Azurin is a small copper-binding electron carrier, here from Gammaproteobacteria.

Target sequence: MKFLYCGCLLLILIPSNVYADSCNIEVKVGDNMNFVPTALEVSATACKTVTINLTHTGTFPRNAMGHNWVLSTTENAQATAQDGWSAGLENQYLKSGDPRVIASTKIIGGGEGDSVSFNLSDLKVGGDYTFFCSFVGHFAMMQGKFTIIE

The site is a largely nonpolar patch of loops and short helices, running from the target's Phe60 past Met33 and residues 135 to 141 to Trp85. An 89-residue minibinder covers it with its second and third helices.

Starting binder: ESKEEKFKRKLEEVKEKDPEMAEELVELGKTALYVVKAMGGEEFLEFFLEKMKEQFKFLFKDEKKFSEEEIKEIFEIYKEFVEEKFRER

Co-folded model of the target and the binder:
């Protein structure tokens, strides 16, 4: 009598994404004009490409409480954000082709998500980087540190 | 005069000194109306205005065209405009 057939193979084939990946980072934003977390740390040894998965956990629409995740050097962050306000929501409140933007998501509203991937090879371990929301009026409350360690 | 007319008049004063700042304030006013429409009640309004107070400090932080007193006055006029729109909804 043979004891092992069909049932075991179905369980093995389904969980293809059951693993921890420190290079895929979850960031939450909401109606309180906030990032969770406000500090991100990545290892350049563990990660060549970083993916930011942004989720808006609030309920307010994009035109009222829209948020994005924008990465720049800290030196450039405030000017990049403020210079984009006149570009309007349709341009993600960013100057078109702004070279100060290292990476950015779209602006999303409540219940939405967006992701961005970028290479750490263009950045420096121990460099001074800030992530922020470029939506008009959000910069003061919505910024955080992006740190690259070995 | 309505609080909206007072805000528009203040925007014209700002525009004479700094046209780019005036455009930014127009956008802040526009998006605040969408927030007022979306918000639940007065508790969120108070929270929102406290956060916008922080933004106003950053908005004028490195400029020498506006005194601290002028910046406070501009924010109070903005706040009163937003409060008026909340009461009208």
């Amino acid at each position: 009598m043979k004891f092992l057939y069909c049932g075991c193979l179905l369980l093995i084939l389904i969980p293809s994404n059951v693993y921890a990946d420190s290079c895929n980072i979850e960031v939450k934003v909401g109606d309180n004009m906030n990032f969770v977390p406000t500090a991100l740390e990545v290892s350049a040894t563990a990660c060549k490409t970083v993916t930011i998965n942004l989720t808006h956990t609030g309920t307010f629409p994009r035109n009222a409480m829209g948020h994005n995740w924008v990465l720049s050097t800290t030196e450039n962050a405030q000017a990049t954000a403020q210079d984009g306000w006149s570009a309007g929501l349709e341009n993600q409140y960013l100057k078109s082709g702004d070279p100060r933007v290292i990476a950015s998501t779209k602006i999303i509203g409540g219940g939405e998500g967006d992701s961005v991937s970028f290479n750490l090879s263009d950045l420096k371990v121990g460099g001074d980087y800030t992530f922020f929301c470029s939506f008009v009026g959000h910069f003061a409350m919505m910024q955080g540190k992006f740190t690259i360690i070995e | 005069e309505s609080k909206e007319e007072k805000f528009k008049r203040k925007l014209e004063e700002v525009k004479e000194k700094d046209p780019e700042m005036a455009e930014e304030l127009v956008e802040l006013g526009k998006t605040a109306l969408y927030v007022v429409k979306a918000m639940g009640g007065e508790e969120f309004l108070e929270f929102f205005l406290e956060k916008m107070k922080e933004q106003f400090k950053f908005l004028f932080k490195d400029e020498k065209k506006f005194s601290e007193e002028e910046i406070k006055e501009i924010f109070e006029i903005y706040k009163e405009f937003v409060e008026e729109k909340f009461r009208e909804r």

All structures and outcomes here are computed, so changes in binding are predictions rather than measurements. Each design is compared with the parent sequence, the best so far. Edited residues belong to the binder, and the residues they touch belong to the target.

## Design 1

Phe47, on helix 3, rests against the target's Asn32. What does Phe47→Leu do?

Predicted binding is much weaker, with no reliable placement of the binder. One lost contact hardly explains so large an effect.

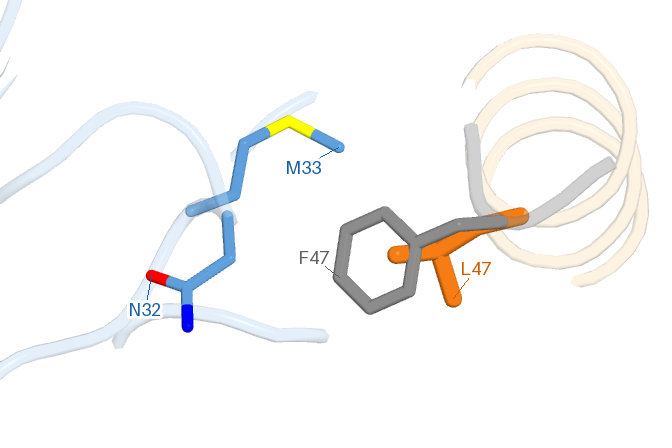
Phe47→Leu near the target's Asn32 and Met33, with the old side chain gray, the new one orange and the target blue. Here and below, any dashes link polar atoms that lie close in one sampled model; only those that persist from model to model count as bonds in the text.

## Design 2

On helix 2, Glu23 grazes Ser86, Glu27 hydrogen-bonds to Tyr93 and touches Val136, and Thr31 lies against Phe135 and Val136. How does Glu23→Pro/Glu27→Ala/Thr31→Arg fare?

It comes out far behind in the prediction, without a dependable pose. Proline may disturb the helix, alanine cannot make the bond, and arginine brings charge to a nonpolar spot.

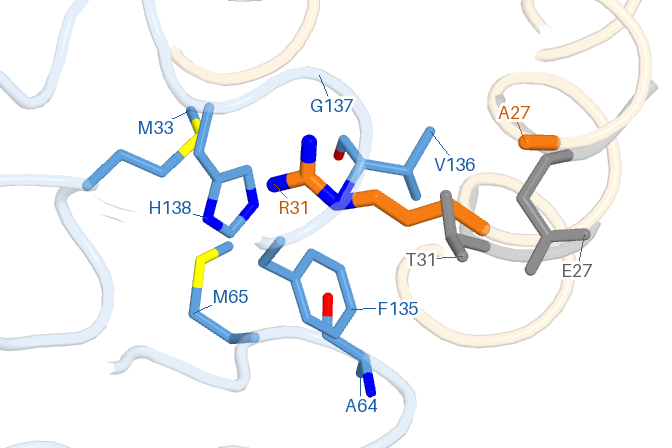
Overlay of Thr31→Arg and Glu27→Ala near the target's Phe135 and Val136.

## Design 3

Val35 touches Ala64, the loop residue Met39 brushes Phe60, and Phe58 meets Ala140. What follows from Val35→Phe/Met39→Tyr/Phe58→Glu?

The modelled interaction gets much weaker, and the pose is uncertain. Crowding by two new rings or the charge at 58 could be responsible.

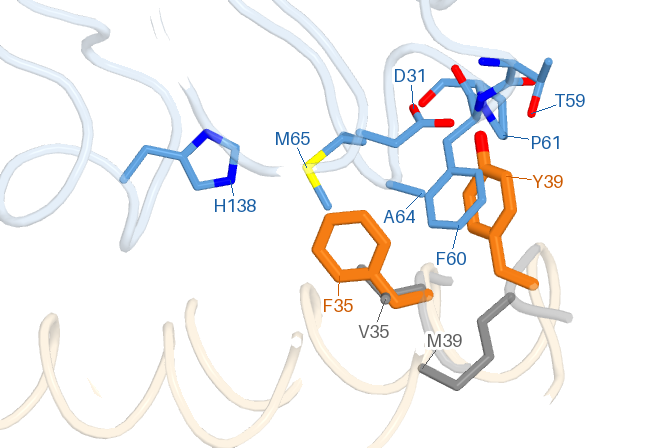
Overlay of Val35→Phe and Met39→Tyr near the target's Phe60 and Ala64.

## Design 4

Glu24 hydrogen-bonds to Gln82 and touches Trp85, while Phe58 meets Ala140 and Leu59 meets Trp85. Does Glu24→Phe/Phe58→Val/Leu59→Ile help?

Predicted binding is weaker. Phe24 lies against Trp85, Val136 and Gly137, and the other two keep their partners. The Gln82 bond disappears and the binder's Gln55 leaves Trp85, which may outweigh the added packing.

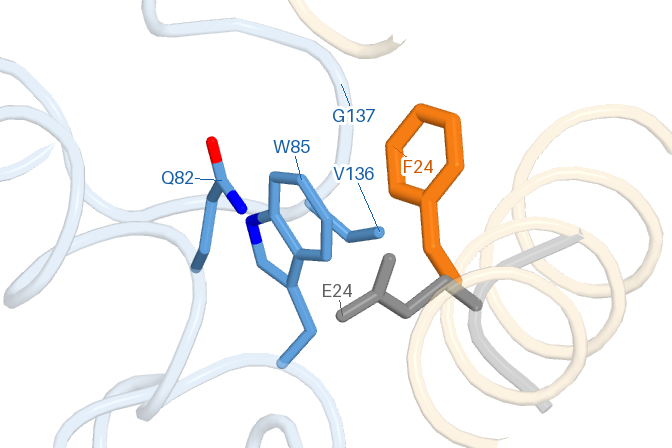
Glu24→Phe beside the target's Gln82, Trp85 and Val136.

## Design 5

Ala38 touches Phe60. Gln55 sits among Trp85, Gly137 and Ala140, hydrogen-bonding to the Ala140 backbone. What about Ala38→Val/Gln55→Met?

The pair is predicted to destabilize the complex greatly. Val38 adds a contact with Pro61, but Met55 loses Ala140. Methionine has similar reach without the amide, so the missing bond is a likely cause.

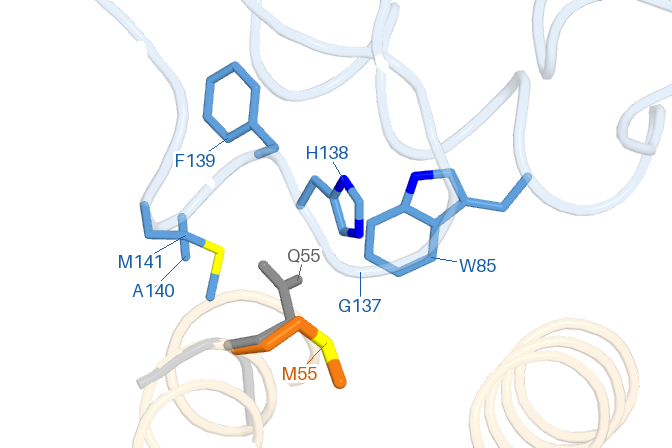
Gln55→Met among the target's Trp85, Gly137 and Ala140.

## Design 6

Glu27 bonds to Tyr93, and Leu59 rests on Trp85. How does Glu27→Asn/Leu59→Thr compare?

It falls far behind in the prediction, with no settled pose. Both side chains are shorter and may no longer reach their aromatic partners.

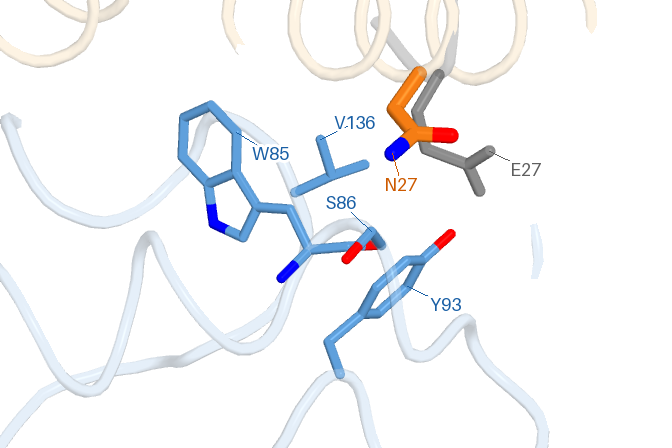
Overlay of Glu27→Asn near the target's Tyr93 and Val136.

## Design 7

Glu24 meets Gln82 and Trp85, Tyr34 covers Asn63 and Ala64, and Phe47 touches Asn32. What does Glu24→Asp/Tyr34→Asn/Phe47→Asn do?

The modelled interaction gets stronger, and this becomes the parent sequence. In a shifted pose, Asp24 keeps Trp85, Asn47 touches Met141, and Asn34 hydrogen-bonds to the Ala64 backbone. The binder's Thr31 also bonds to the Val136 backbone. These bonds may help, though no single edit can be credited.

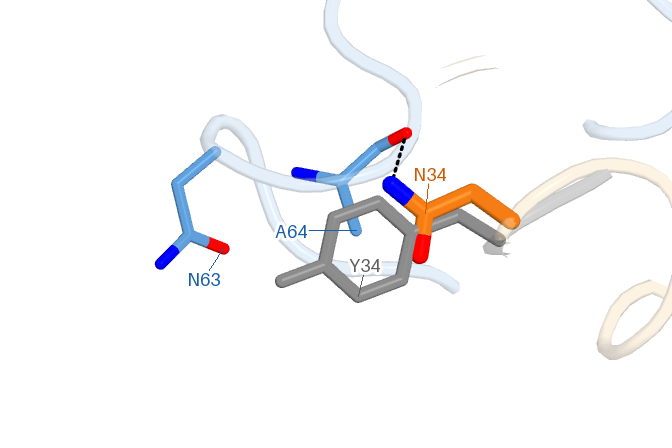
Overlay of Tyr34→Asn beside the target's Asn63 and Ala64.

## Design 8

Lys37 now touches Phe60, and Phe48 lies against Met33 and Met141. How does Lys37→Met/Phe48→Val fare?

Predicted binding is weaker. Neither new residue holds a steady contact, and the binder shifts, losing the backbone bonds of its Thr31 and Asn34. Valine is probably too short to reach the methionines.

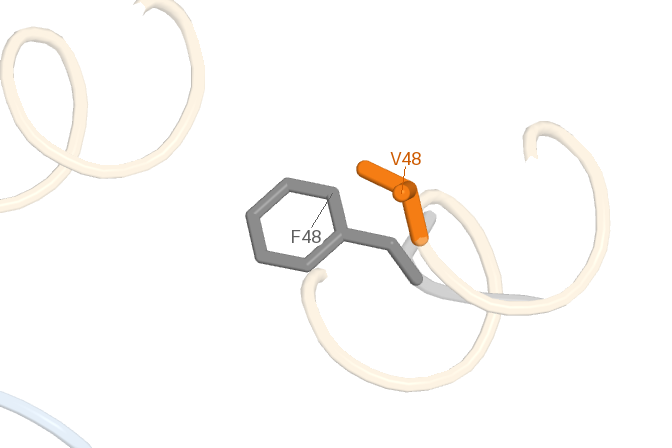
Overlay of Phe48→Val, with no target residue close enough to draw.

## Design 9

Glu20 skims Ser86, Gln55 touches Ala140, and Phe58 touches Gln78. What comes of Glu20→Tyr/Gln55→Tyr/Phe58→Ile?

The modelled interaction gets far weaker. Tyr20 finds no lasting partner, Tyr55 covers Gly137, Ala140 and Met141, and Ile58 meets Ala140. The bulky ring at 55 may force the accompanying shift in pose.

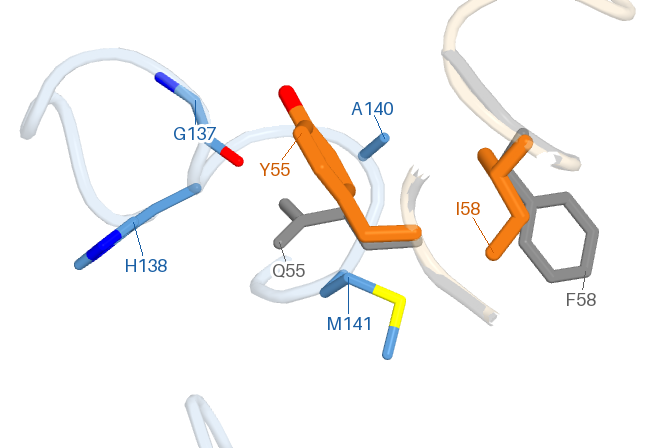
Overlay of Gln55→Tyr and Phe58→Ile near the target's Gly137, Ala140 and Met141.

## Design 10

Thr31 bonds to the Val136 backbone, Phe48 touches Met33 and Met141, and Lys51 touches Ala140 and Met141. Does Thr31→Trp/Phe48→Leu/Lys51→Arg help?

It comes out far behind in the prediction. Trp31 spreads from Met33 to His138 and bonds to the Ala64 backbone, and Arg51 bonds to the Asn32 backbone. Yet the pose moves and Leu48 only grazes Met33, so tryptophan may gain its contacts at its neighbours' expense.

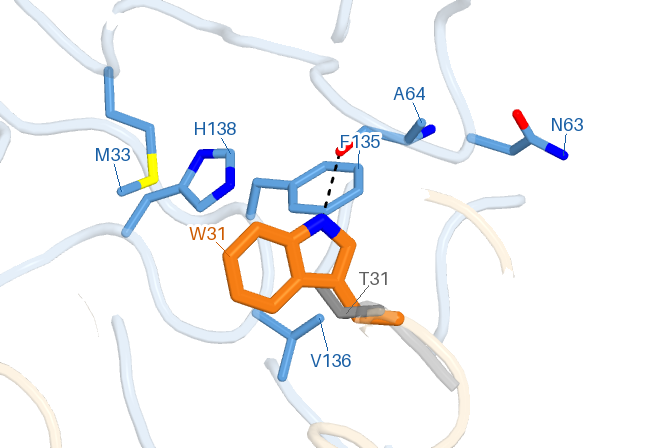
Overlay of Thr31→Trp among the target's Met33, Ala64, Phe135 and His138.

## Design 11

Phe44, on helix 3, touches Asn32 and Met141. What does Phe44→Leu do?

It is predicted to stabilize the complex and is carried forward. Leu44 only brushes Phe60, but the binder resettles: its Glu27 bonds to Tyr93 again and its Thr31 regains Phe135, although the two backbone bonds from design 7 go. The smaller side chain may permit a better overall fit.

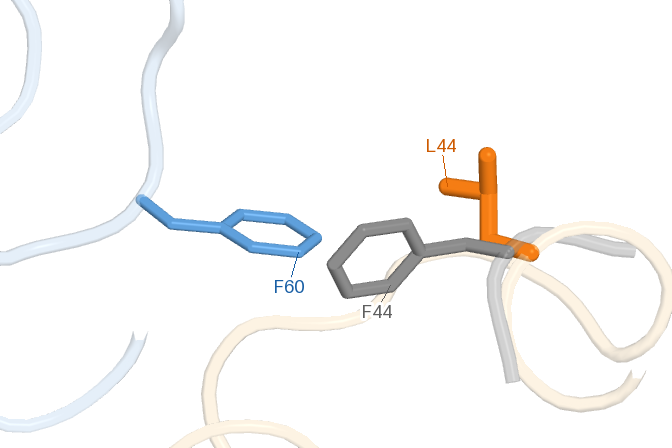
Overlay of Phe44→Leu near the target's Phe60.

## Design 12

Lys51 now bonds to the Asn32 backbone and touches Met33 and Met141, while Phe58 meets Ala140. How does Lys51→His/Phe58→Leu compare?

Predicted binding is stronger, and both edits join the parent sequence. His51 keeps the bond and both methionines, while Leu58 fits against Gln78, Phe139 and Ala140. A less charged residue between the methionines or snugger packing at 58 could explain the gain.

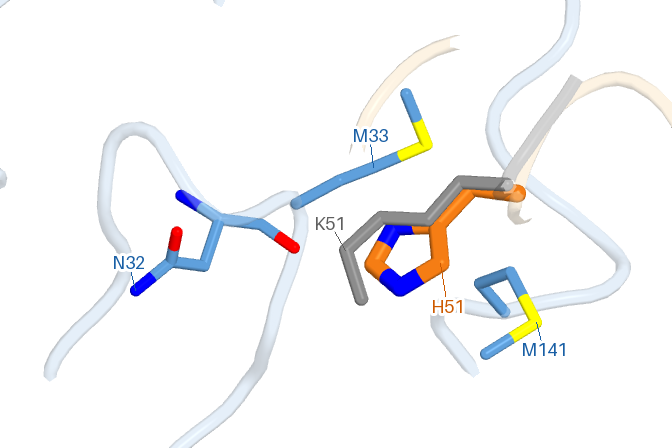
Lys51→His beside the target's Asn32, Met33 and Met141.

## Design 13

Glu27 bonds to Tyr93, Ala38 touches Phe60, and Leu58 meets Gln78, Phe139 and Ala140. What about Glu27→Arg/Ala38→Val/Leu58→Arg?

The modelled interaction gets much weaker, leaving no trustworthy pose. Reversing the charge at 27 and adding one at 58 are both plausible causes.

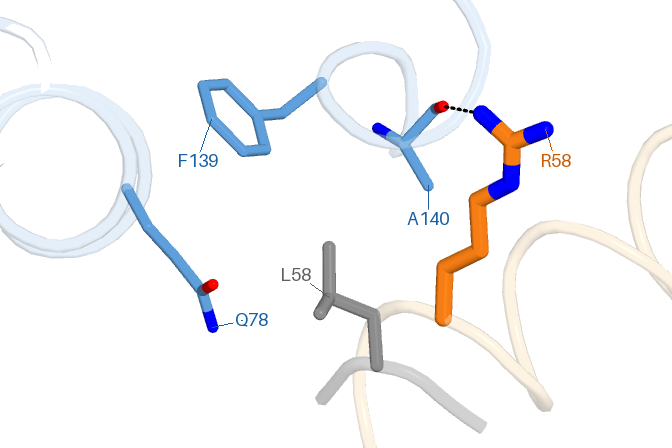
Leu58→Arg near the target's Gln78, Phe139 and Ala140.

## Design 14

Thr31 rests on Phe135 and Val136, and Gln55 now bonds to the backbones of Phe139 and Ala140. What follows from Thr31→Asn/Gln55→Thr?

Predicted binding is far weaker. Asn31 gains backbone bonds to Asn63 and Ala64, but Thr55 reaches only Gly137, and the binder's Glu27 loses Tyr93 and Val136. The new bonds apparently cannot replace the old anchors.

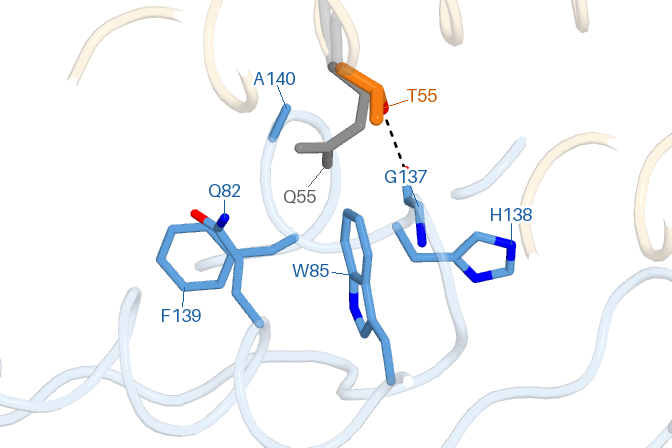
Gln55→Thr near the target's Trp85, Gly137, Phe139 and Ala140.

## Design 15

Ala38 touches Phe60, His51 bonds to the Asn32 backbone, and Gln55 bonds to Phe139 and Ala140. How does Ala38→Lys/His51→Pro/Gln55→Ser fare?

It is predicted to destabilize the complex greatly. Lys38 reaches Pro61, but Pro51 loses the Asn32 bond and Ser55 holds only Gly137. Serine seems too short, and proline may also strain helix 3.

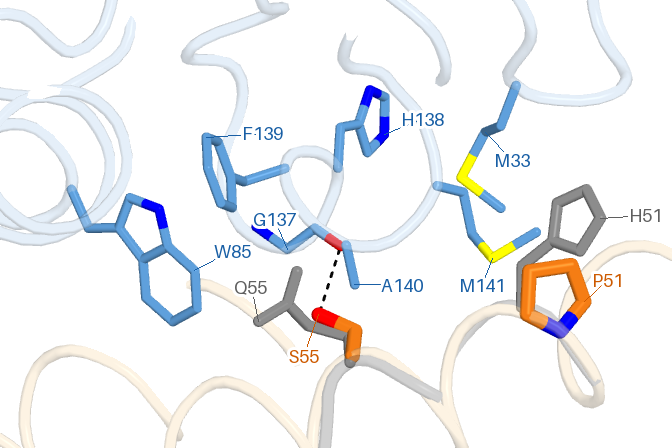
Gln55→Ser and His51→Pro near the target's Met33, Gly137 and Met141.

## Design 16

Met39 touches Phe60, Met52 touches Gly137, and Leu58 lies against Gln78, Phe139 and Ala140. What does Met39→Glu/Met52→His/Leu58→Lys do?

It lands far behind in the prediction, with an uncertain pose. Three nonpolar contacts become polar or charged, which probably makes them costly to bury.

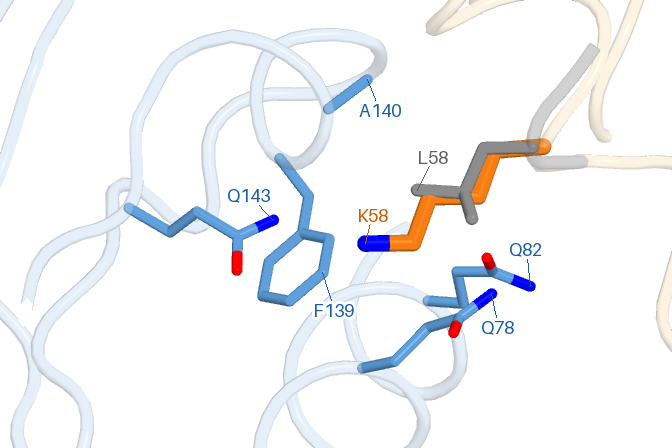
Overlay of Leu58→Lys near the target's Gln78, Phe139 and Ala140.

## Design 17

Asp24 touches Trp85, Leu28 touches Val136, and Met39 touches Phe60. Does Asp24→Lys/Leu28→Arg/Met39→Phe help?

Predicted binding is much weaker, and no clear placement emerges. Two long, positive side chains likely suit the nonpolar Trp85 and Val136 surface poorly.

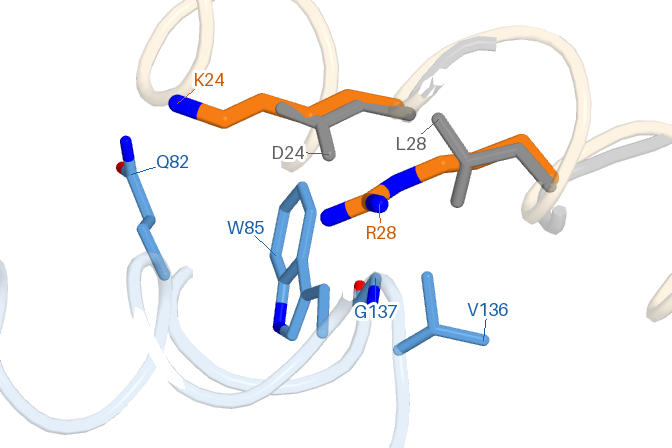
Overlay of Leu28→Arg and Asp24→Lys near the target's Trp85 and Val136.

## Design 18

Leu58 sits against Gln78, Phe139 and Ala140. What does Leu58→Asp do by itself?

The modelled interaction gets far weaker. Asp58 keeps only Ala140, and the binder's Gln55 loses its packing with Trp85 and Ala140 and its bond to Phe139. This single edit suggests that nonpolar bulk at 58 also supports the anchor one turn away.

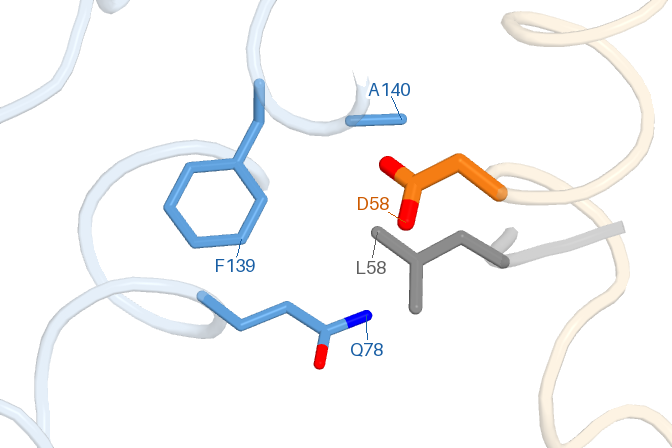
Leu58→Asp near the target's Gln78, Phe139 and Ala140.

## Design 19

Met52 touches Gly137, and Leu58 meets Gln78, Phe139 and Ala140. How does Met52→Phe/Leu58→Ala compare?

It comes out far behind in the prediction, with no reliable pose. Phenylalanine may crowd the Gly137 loop, while alanine may leave a gap at 58.

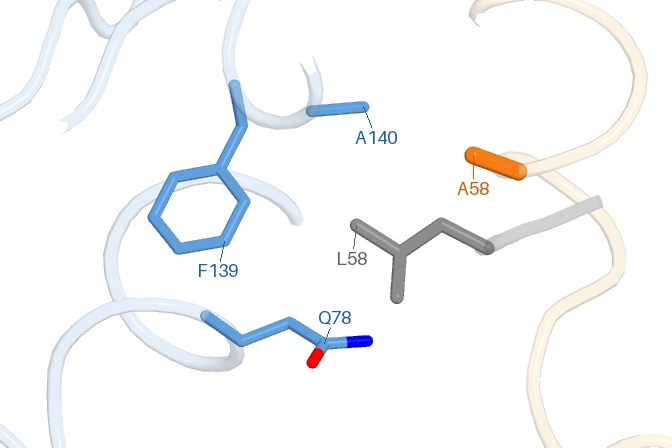
Leu58→Ala near the target's Gln78, Phe139 and Ala140.

## What azurin wants from a binder

The best is design 12, carrying Glu24→Asp/Tyr34→Asn/Phe44→Leu/Phe47→Asn/Lys51→His/Phe58→Leu. Its predicted binding is far stronger than the starting binder's, and its interface is modelled with confidence.

Best sequence: ESKEEKFKRKLEEVKEKDPEMAEDLVELGKTALNVVKAMGGEELLENFLEHMKEQFKLLFKDEKKFSEEEIKEIFEIYKEFVEEKFRER

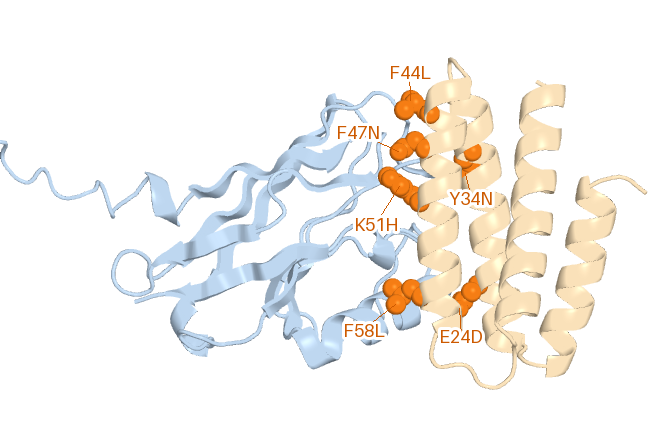
The whole complex, with the target pale blue, the binder pale orange and side chains that differ from the start as orange spheres.

The predictions favor nonpolar packing held in place by a few hydrogen bonds. On the binder's helix 3, they favor Gln55 reaching the target's Phe139 and Ala140 backbone, with Leu58 packing beside it and Leu59 on the target's Trp85. Phe48 and His51 cover the target's Met33, and His51 bonds to its Asn32 backbone. Leucine does better than phenylalanine at 44.

On helix 2, they favor Glu27 bonding to the target's Tyr93, Leu28 and a compact Thr31 against its Val136, and Asn34 bonding to its Asn63 backbone. The small Ala38 and the flexible Met39 just beyond the helix meet the target's Phe60.

The predictions argue against charge at binder position 58, replacing Gln55, shrinking Phe48, bulky residues at 31 and proline within the helices. Only the charge at 58 was tested alone, as aspartate, so the other warnings are less certain.